User: The site is a mostly helical surface where exposed aromatic and aliphatic side chains sit among charged and polar ones. How can an antibody cover the greasy parts while satisfying their polar neighbors? The target is a DUF3263 domain-containing protein from Rhodococcus.

Target sequence: MKRTHTDDIAILDLALRWAPYGGVPSSEIWVAFGVSPERFYSTLAHILGTLAARGLSPEQRQSLEHLVLRHFRSPAVGRRLAQRTMR

Starting antibody Fv: VH: QVQLVESGPALVKPTQTLTLTCSFSGFSLSTRGVAVSWIRQPPGKALEWLALINSKDGKYYSSSLKTRLTISKDTSKSQVVLTMTNMDPVDTATYYCARTDFGLSPFSKRKELWGRGTLVTVSS VL: QPVLTQPPSASGTPGQRVTISCSGSSSNMDGYYISWYQQVPGTAPKLLIYGNSQRASGVPDRFSGSKSATSASLAISGLQSEDEADYYCAAFVSGDSLDVVFGGGTKLTVL

A model of the two together, with the target as the first chain:
Amino acid sequence: MKRTHTDDIAILDLALRWAPYGGVPSSEIWVAFGVSPERFYSTLAHILGTLAARGLSPEQRQSLEHLVLRHFRSPAVGRRLAQRTMR
Amino acid sequence: QVQLVESGPALVKPTQTLTLTCSFSGFSLSTRGVAVSWIRQPPGKALEWLALINSKDGKYYSSSLKTRLTISKDTSKSQVVLTMTNMDPVDTATYYCARTDFGLSPFSKRKELWGRGTLVTVSS
Amino acid sequence: QPVLTQPPSASGTPGQRVTISCSGSSSNMDGYYISWYQQVPGTAPKLLIYGNSQRASGVPDRFSGSKSATSASLAISGLQSEDEADYYCAAFVSGDSLDVVFGGGTKLTVL
Repeated sequence: MKRTHTDDIAILDLALRWAPYGGVPSSEIWVAFGVSPERFYSTLAHILGTLAARGLSPEQRQSLEHLVLRHFRSPAVGRRLAQRTMR
Repeated sequence: QVQLVESGPALVKPTQTLTLTCSFSGFSLSTRGVAVSWIRQPPGKALEWLALINSKDGKYYSSSLKTRLTISKDTSKSQVVLTMTNMDPVDTATYYCARTDFGLSPFSKRKELWGRGTLVTVSS
Repeated sequence: QPVLTQPPSASGTPGQRVTISCSGSSSNMDGYYISWYQQVPGTAPKLLIYGNSQRASGVPDRFSGSKSATSASLAISGLQSEDEADYYCAAFVSGDSLDVVFGGGTKLTVL
């Protein structure tokens, strides 16, 4: 399904709400958007470079950037990437 | 207020296809953050998750049973349907549908309501 | 898909604290979000804990959940006779798709 501006706002809003708590739980991501955590956080990284993110404060932007980086450095993500490489 | 009711009970012969309908009221499955799941429990045994469908028509299945399962929804009829093919006596269980409101916020408590369950017996 | 292992039984006396463990087959539970369910015999399960440690609506604070890299635990303090039930952990496991796995369950007896 093609992502809309409204979906981008919803992604930003959910990520901002959960950033103080270390990130969005995978169950919330699957239920809200129907996408994997990997796709969610890669989409978030992309959205941060668009006009949808122009209203973020520097602190909010930094929080979301840290959340994206933390996700891709997570041991669970590393194990899943290694599993796909071995297949 | 919020209610879910599974169809049945059912008696099914081995190899037949089971179709279960979860009829619900008091909520809409078009609300983001709401999902309906199917879970079963063989007599005296553990719970086993089967499938989930969300408001975006995302469909997710138990990895061990995914080739046998299909979940769908009809929002206008307030129904979720599960189909399970090639039934076997080991599939005899109580089947539950459940609605979860994820809240999509660290400040919202998750709410989950289960149907009463329906017994499905698979016997030749 | 992971296997979640729980002790088959647990017991305690009224007023005590009891813990029920839940561990994964690979012994690494990073990335899992653990839920706990209570099932009184003859009834449908009730959600107690989600997201490792968050209490569901209407659940008293004497129920608590925690998770480490290798296991998850449900703790029940101030044990009461009505806490006698079966308890299940469950994990939201994700990769290319969403999967949900239940543990084998723990029968809690209040002595």

Advisor: Each change can be judged on that balance. The structures and the effects on binding all come from computer modelling, and none is measured. Antibody residues carry VH or VL and are numbered sequentially along each chain; all others are the target's. Each step is compared with the working design, the best one so far.

User: What comes of changing VH arginine 32 to glutamate and VL serine 94 to threonine?

Advisor: Predicted affinity decreases. VH Arg32, in CDR-H1, starts with a salt bridge to Asp7 and a hydrogen bond to the Ala32 backbone, while VL Ser94, in CDR-L3, rests against Trp30. The variant has no reliable pose. Glutamate could repel Asp7, but the two changes cannot be separated.

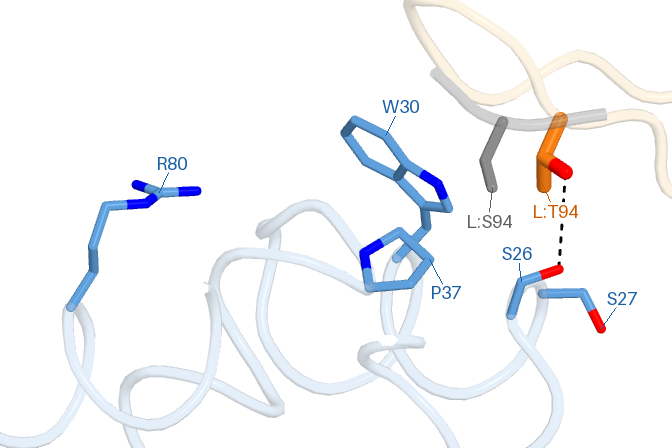
VL serine 94 to threonine near Ser27 and Trp30, with the old side chain gray, the new one orange and target residues blue. The close-ups each come from a single predicted structure, whose polar contacts are dashed; the description keeps to bonds found in a majority of the models.

User: And VH proline 106 to isoleucine, in CDR-H3?

Advisor: Predicted affinity is much lower. The proline nestles against Arg17, Trp18 and Tyr21, and with isoleucine the model finds no dependable placement. Both are nonpolar, so the loss may lie in the ring's shape or its restraint on the loop.

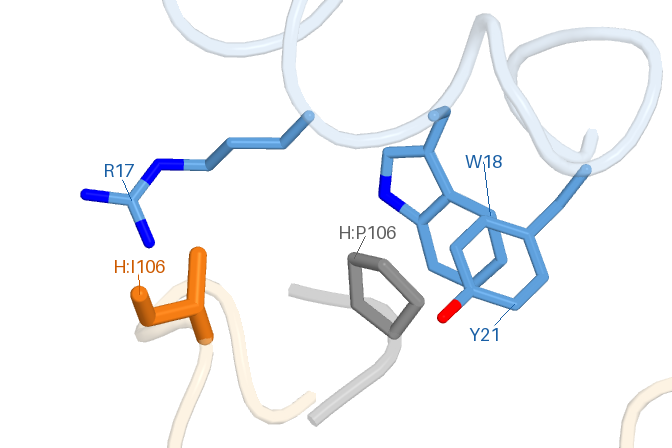
VH proline 106 to isoleucine, overlaid on the earlier pose beside Arg17, Trp18 and Tyr21.

User: What about its neighbor, VH serine 105 to alanine?

Advisor: The predicted effect is negative. Serine grazes Arg17, Trp18 and Glu28, whereas alanine grazes only Arg17. Next door, VH Leu104 loses its backbone hydrogen bond and packing with Glu28, which suggests that removing the hydroxyl alters how the loop sits.

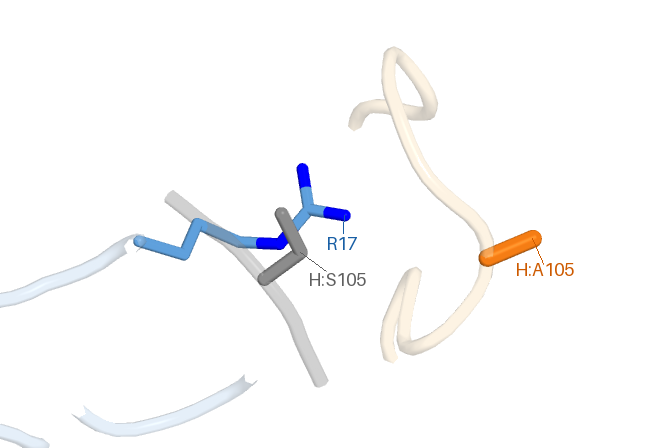
VH serine 105 to alanine near Arg17, with the old binder overlaid on the new pose.

User: How does VL glycine 31 to tyrosine fare in CDR-L1?

Advisor: It is computed to be unfavorable. Glycine has no stable contact, and tyrosine only brushes Pro75 and Arg79. The ring gains little, though the contacts do not explain the decline.

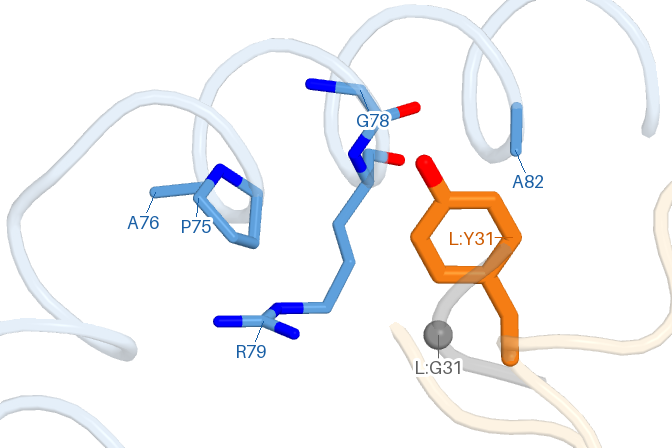
VL glycine 31 to tyrosine near Pro75 and Arg79.

User: Suppose VH proline 106 to isoleucine comes with VL asparagine 28 to aspartate?

Advisor: Predicted affinity is lower. VL Asn28, in CDR-L1, has no lasting contact to lose, but the proline's fit against Arg17, Trp18 and Tyr21 is again given up, and the pose is uncertain.

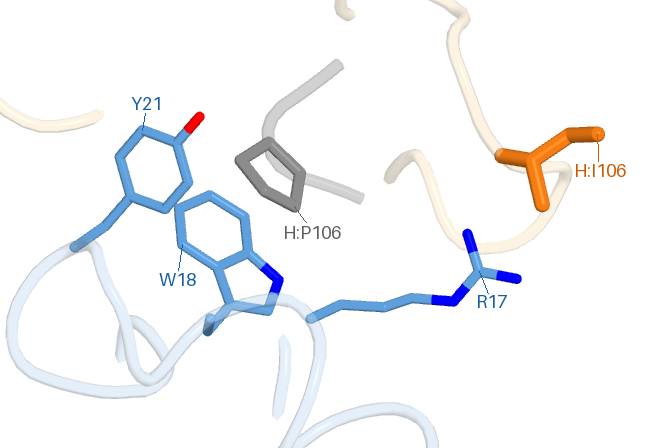
VH proline 106 to isoleucine, placed on the earlier pose with Arg17, Trp18 and Tyr21.

User: And VH proline 106 to isoleucine with VL glycine 31 to aspartate?

Advisor: This pair is also computed to be unfavorable. It adds charge at a position that was not gripping the target, and no trustworthy pose emerges. Neither added aspartate brings the isoleucine variant back to the level of the working design.

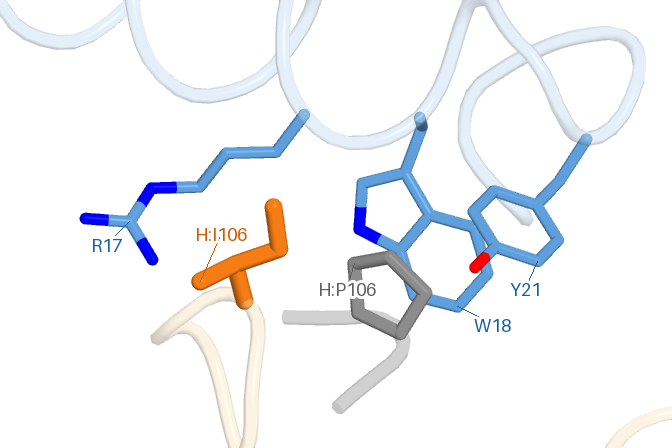
VH proline 106 to isoleucine, superimposed on the earlier pose near Arg17, Trp18 and Tyr21.

User: What happens with VH arginine 32 to tyrosine plus VL serine 97 to glutamate?

Advisor: Predicted affinity decreases. Tyrosine cannot form arginine's salt bridge with Asp7, and glutamate puts charge where CDR-L3 skims Trp30. Either could be costly, and the pose is too uncertain to say which.

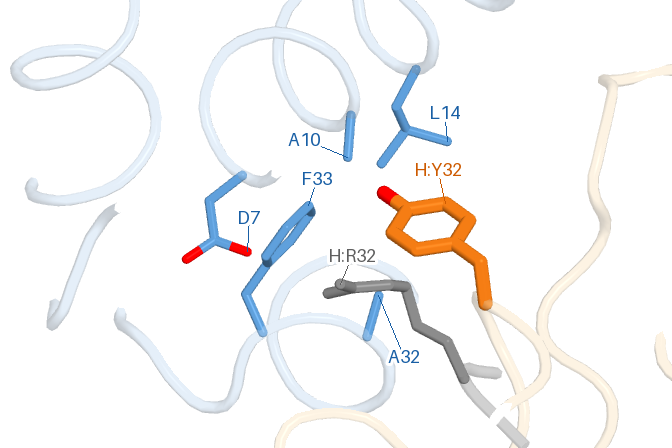
VH arginine 32 to tyrosine near Asp7, Ala32 and Phe33.

User: What does VL phenylalanine 92 to aspartate do in CDR-L3?

Advisor: Predicted affinity increases greatly, and this becomes the working design. Phenylalanine merely leans on Ser27. Aspartate keeps that contact and hydrogen-bonds to both the serine's side chain and its backbone. Ser27 lies near the start of a helix, where exposed backbone NH groups often welcome a carboxylate, a plausible reason for the gain.

The pose also shifts. VH Ala35 and VH Leu52 now meet Val31, and VL Tyr33 reaches Gly23. In exchange, VH Leu104 lets go of Glu28 and VH Pro106 leaves Arg17.

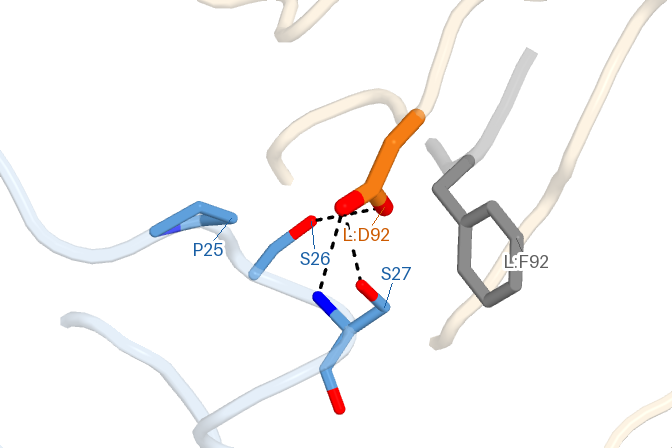
VL phenylalanine 92 to aspartate beside Pro25, Ser26 and Ser27.

User: From there, what about VH alanine 35 to glycine and VH asparagine 54 to aspartate?

Advisor: Predicted affinity is about the same, so neither is kept. Glycine gives up the CDR-H1 alanine's contact with Val31. In CDR-H2, aspartate still touches Val31 but lacks the amide that can donate hydrogen bonds to the Trp30 and Val31 backbone. The VH Arg32 salt bridge and the VH Leu52 contact with Val31 also disappear. Why these losses cost so little is unclear.

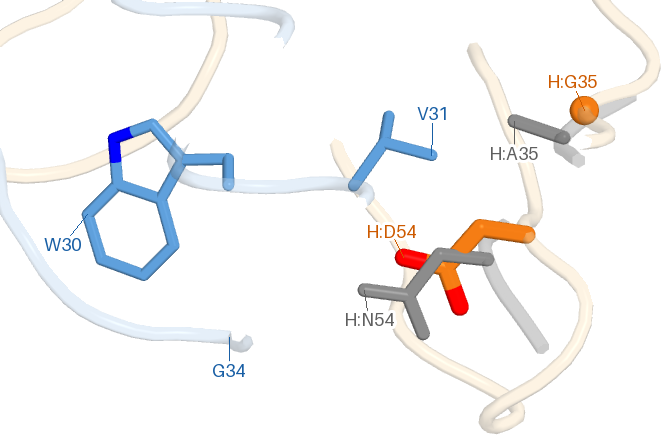
VH asparagine 54 to aspartate and VH alanine 35 to glycine near Trp30 and Val31.

User: How about VH phenylalanine 102 to lysine with VL serine 97 to leucine?

Advisor: The predicted effect is strongly negative. The CDR-H3 phenylalanine covers Ser27, Glu28 and Val31, while the serine only skims Trp30. The variant has no convincing pose. Lysine might suit Glu28 in charge yet be a poor substitute for a broad ring, although the leucine could also be responsible.

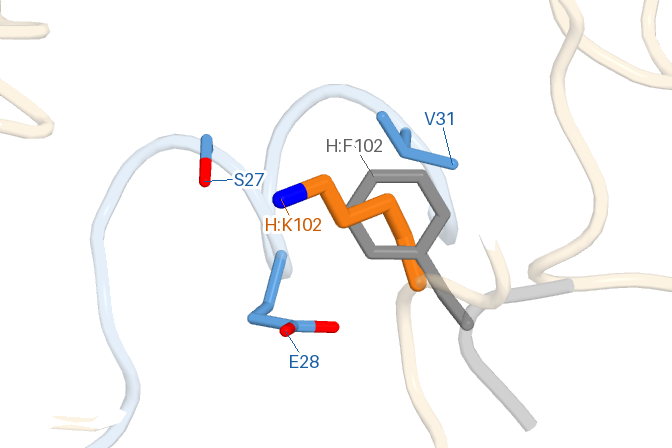
VH phenylalanine 102 to lysine near Ser27, Glu28 and Val31.

User: And VL glutamine 54 to valine, in CDR-L2?

Advisor: The predicted effect is neutral, and the working design stands. Both side chains lie against Trp18 and Tyr21, so the amide seems dispensable. VH Arg32 gains contact with Phe33, and the VH Phe102 backbone bonds to Arg17, without a net benefit.

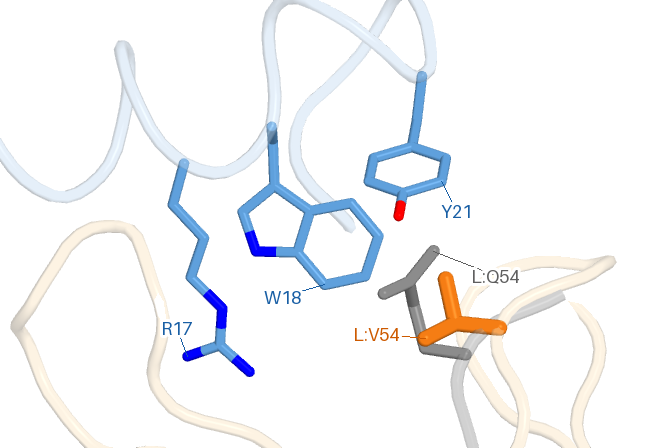
VL glutamine 54 to valine beside Trp18 and Tyr21.

User: What follows from VH arginine 32 to serine and VH glycine 103 to leucine?

Advisor: Predicted affinity is lower. Serine holds neither Asp7 nor Ala32, and leucine loses even glycine's light touch on Glu28. VH Asn54 slips from Val31 and the Trp30 backbone. A new hydrogen bond from VH Lys56 to the Ala32 backbone apparently does not compensate.

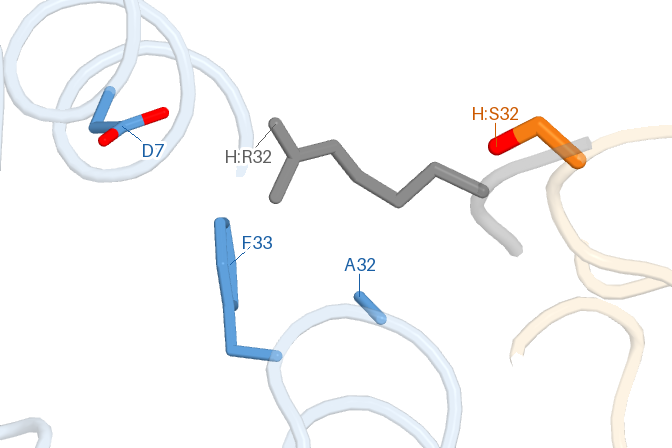
VH arginine 32 to serine near Asp7, Ala32 and Phe33.

User: What about VL aspartate 92 to proline?

Advisor: It is computed to be highly unfavorable. Proline's side chain cannot make aspartate's hydrogen bonds to Ser27 and may distort CDR-L3, and the model settles on no clear pose. This fits a need for a hydrogen-bond acceptor here.

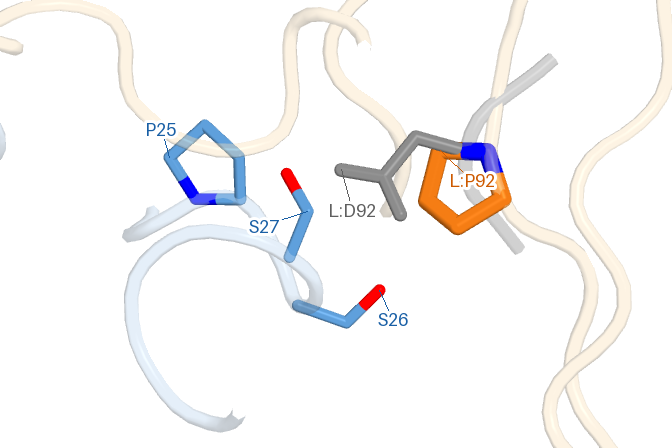
VL aspartate 92 to proline, overlaid on the earlier pose beside Pro25, Ser26 and Ser27.

User: And VL tyrosine 33 to asparagine, in CDR-L1?

Advisor: Predicted affinity decreases sharply. Tyrosine spans Gly23, Val24 and Pro25 in a target loop, while asparagine reaches only Pro25. VL Asp92 loses its bond to the Ser27 backbone, and VH Arg32 its salt bridge, although CDR-H3 picks up contacts with Arg17, Trp18 and Glu28. The ring probably both covers this loop and steadies the wider interface.

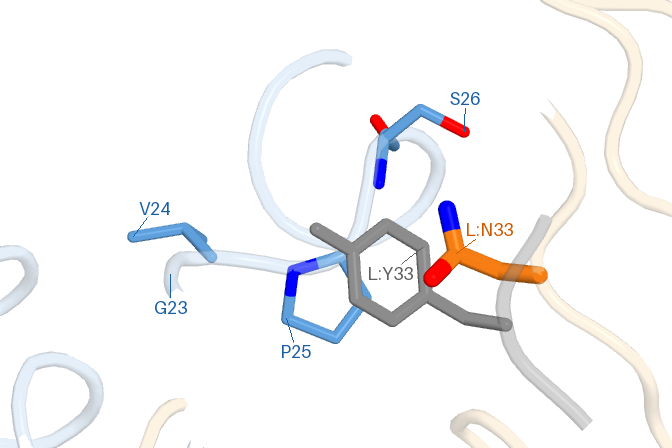
VL tyrosine 33 to asparagine near Gly23, Val24 and Pro25.

User: What is the result of VH arginine 110 to glutamine with VL tyrosine 50 to valine?

Advisor: Predicted affinity is far lower. The CDR-H3 arginine pairs with Glu28 and the framework tyrosine rests on Trp18, but neither replacement keeps a stable contact. VH Phe102 also leaves Ser27, and VL Gln54 leaves Trp18, despite gains at Tyr21, Gly23 and Phe33. The lost charge and the lost ring may both matter.

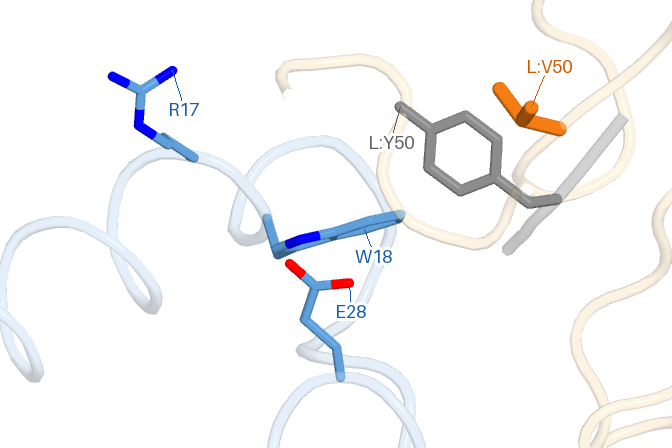
VL tyrosine 50 to valine with Arg17, Trp18 and Glu28.

User: What about VH leucine 104 to methionine together with VH serine 105 to alanine?

Advisor: The predicted effect is positive, and both join the working design. Methionine keeps leucine's contact with Ala32, and the backbone at both changed positions now hydrogen-bonds to Arg17. VH Arg32 and VH Lys56 also gain contact with Phe33.

The pair may let CDR-H3 turn its carbonyls toward Arg17. The same alanine was computed to be unfavorable alone, but that was before VL Asp92 shifted the pose, so the difference could come from methionine, the new pose or both.

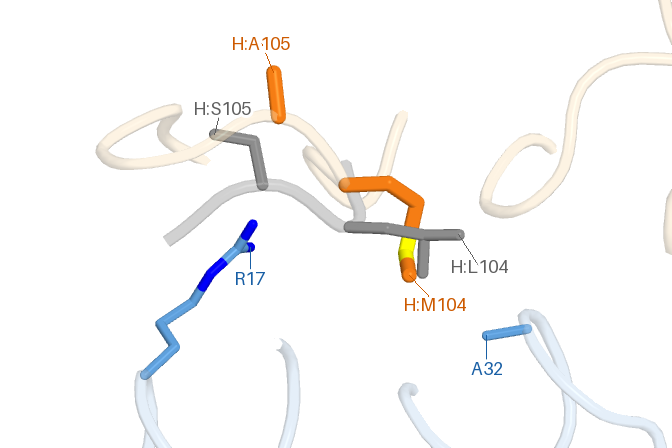
VH leucine 104 to methionine and VH serine 105 to alanine near Arg17 and Ala32.

User: And VH arginine 110 to leucine with VL aspartate 92 to tyrosine?

Advisor: The pair is computed to be very unfavorable. It removes both the salt bridge to Glu28 and the carboxylate that bonds to Ser27, leaving no credible pose. Bulky, uncharged groups seem ill suited here, though the cost cannot be divided between them.

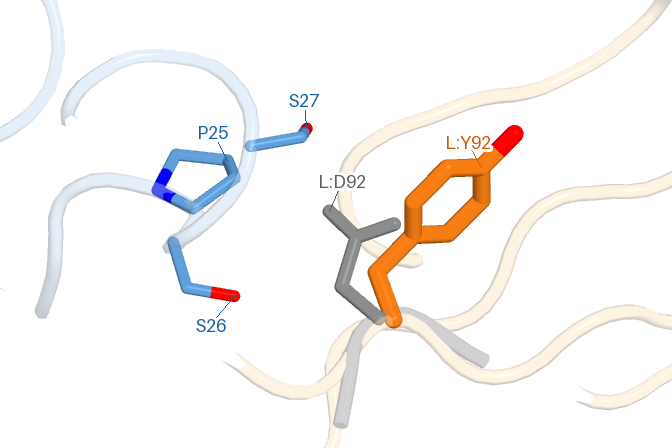
VL aspartate 92 to tyrosine, overlaid on the earlier pose beside Pro25, Ser26 and Ser27.

User: Which design comes out best overall?

Advisor: The one carrying VL phenylalanine 92 to aspartate, VH leucine 104 to methionine and VH serine 105 to alanine. Its predicted affinity is far higher than the starting design's, and its interface is modelled with confidence.

Final sequences: VH: QVQLVESGPALVKPTQTLTLTCSFSGFSLSTRGVAVSWIRQPPGKALEWLALINSKDGKYYSSSLKTRLTISKDTSKSQVVLTMTNMDPVDTATYYCARTDFGMAPFSKRKELWGRGTLVTVSS VL: QPVLTQPPSASGTPGQRVTISCSGSSSNMDGYYISWYQQVPGTAPKLLIYGNSQRASGVPDRFSGSKSATSASLAISGLQSEDEADYYCAADVSGDSLDVVFGGGTKLTVL

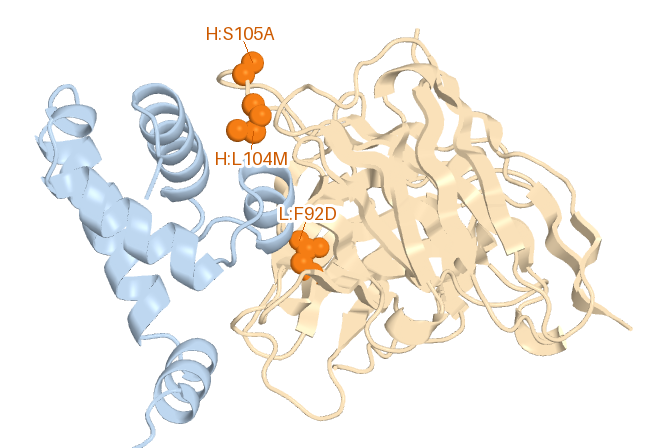
The whole final complex, with the target pale blue, the binder pale orange and side chains that differ from the start as orange spheres.

User: So what does this target want from a binder?

Advisor: The predictions most clearly favor a small hydrogen-bond acceptor, VL Asp92, at Ser27, and a broad ring, VL Tyr33, over Gly23 to Pro25. They also favor a CDR-H3 that offers its backbone to Arg17, as it does with VH Met104 and VH Ala105. VH Pro106 is preferred to isoleucine, at least in the starting pose, perhaps for the shape it gives that loop.

Paired changes give less certain support for positive charge at VH Arg110 opposite Glu28 and VH Arg32 opposite Asp7, and for aromatic cover from VH Phe102 over Val31 and VL Tyr50 against Trp18. VL position 54 accepts glutamine or valine.

The predictions argue against shrinking those rings, removing those charges, putting an aromatic or proline at VL position 92, or adding bulk at VL position 31, where it finds little to hold.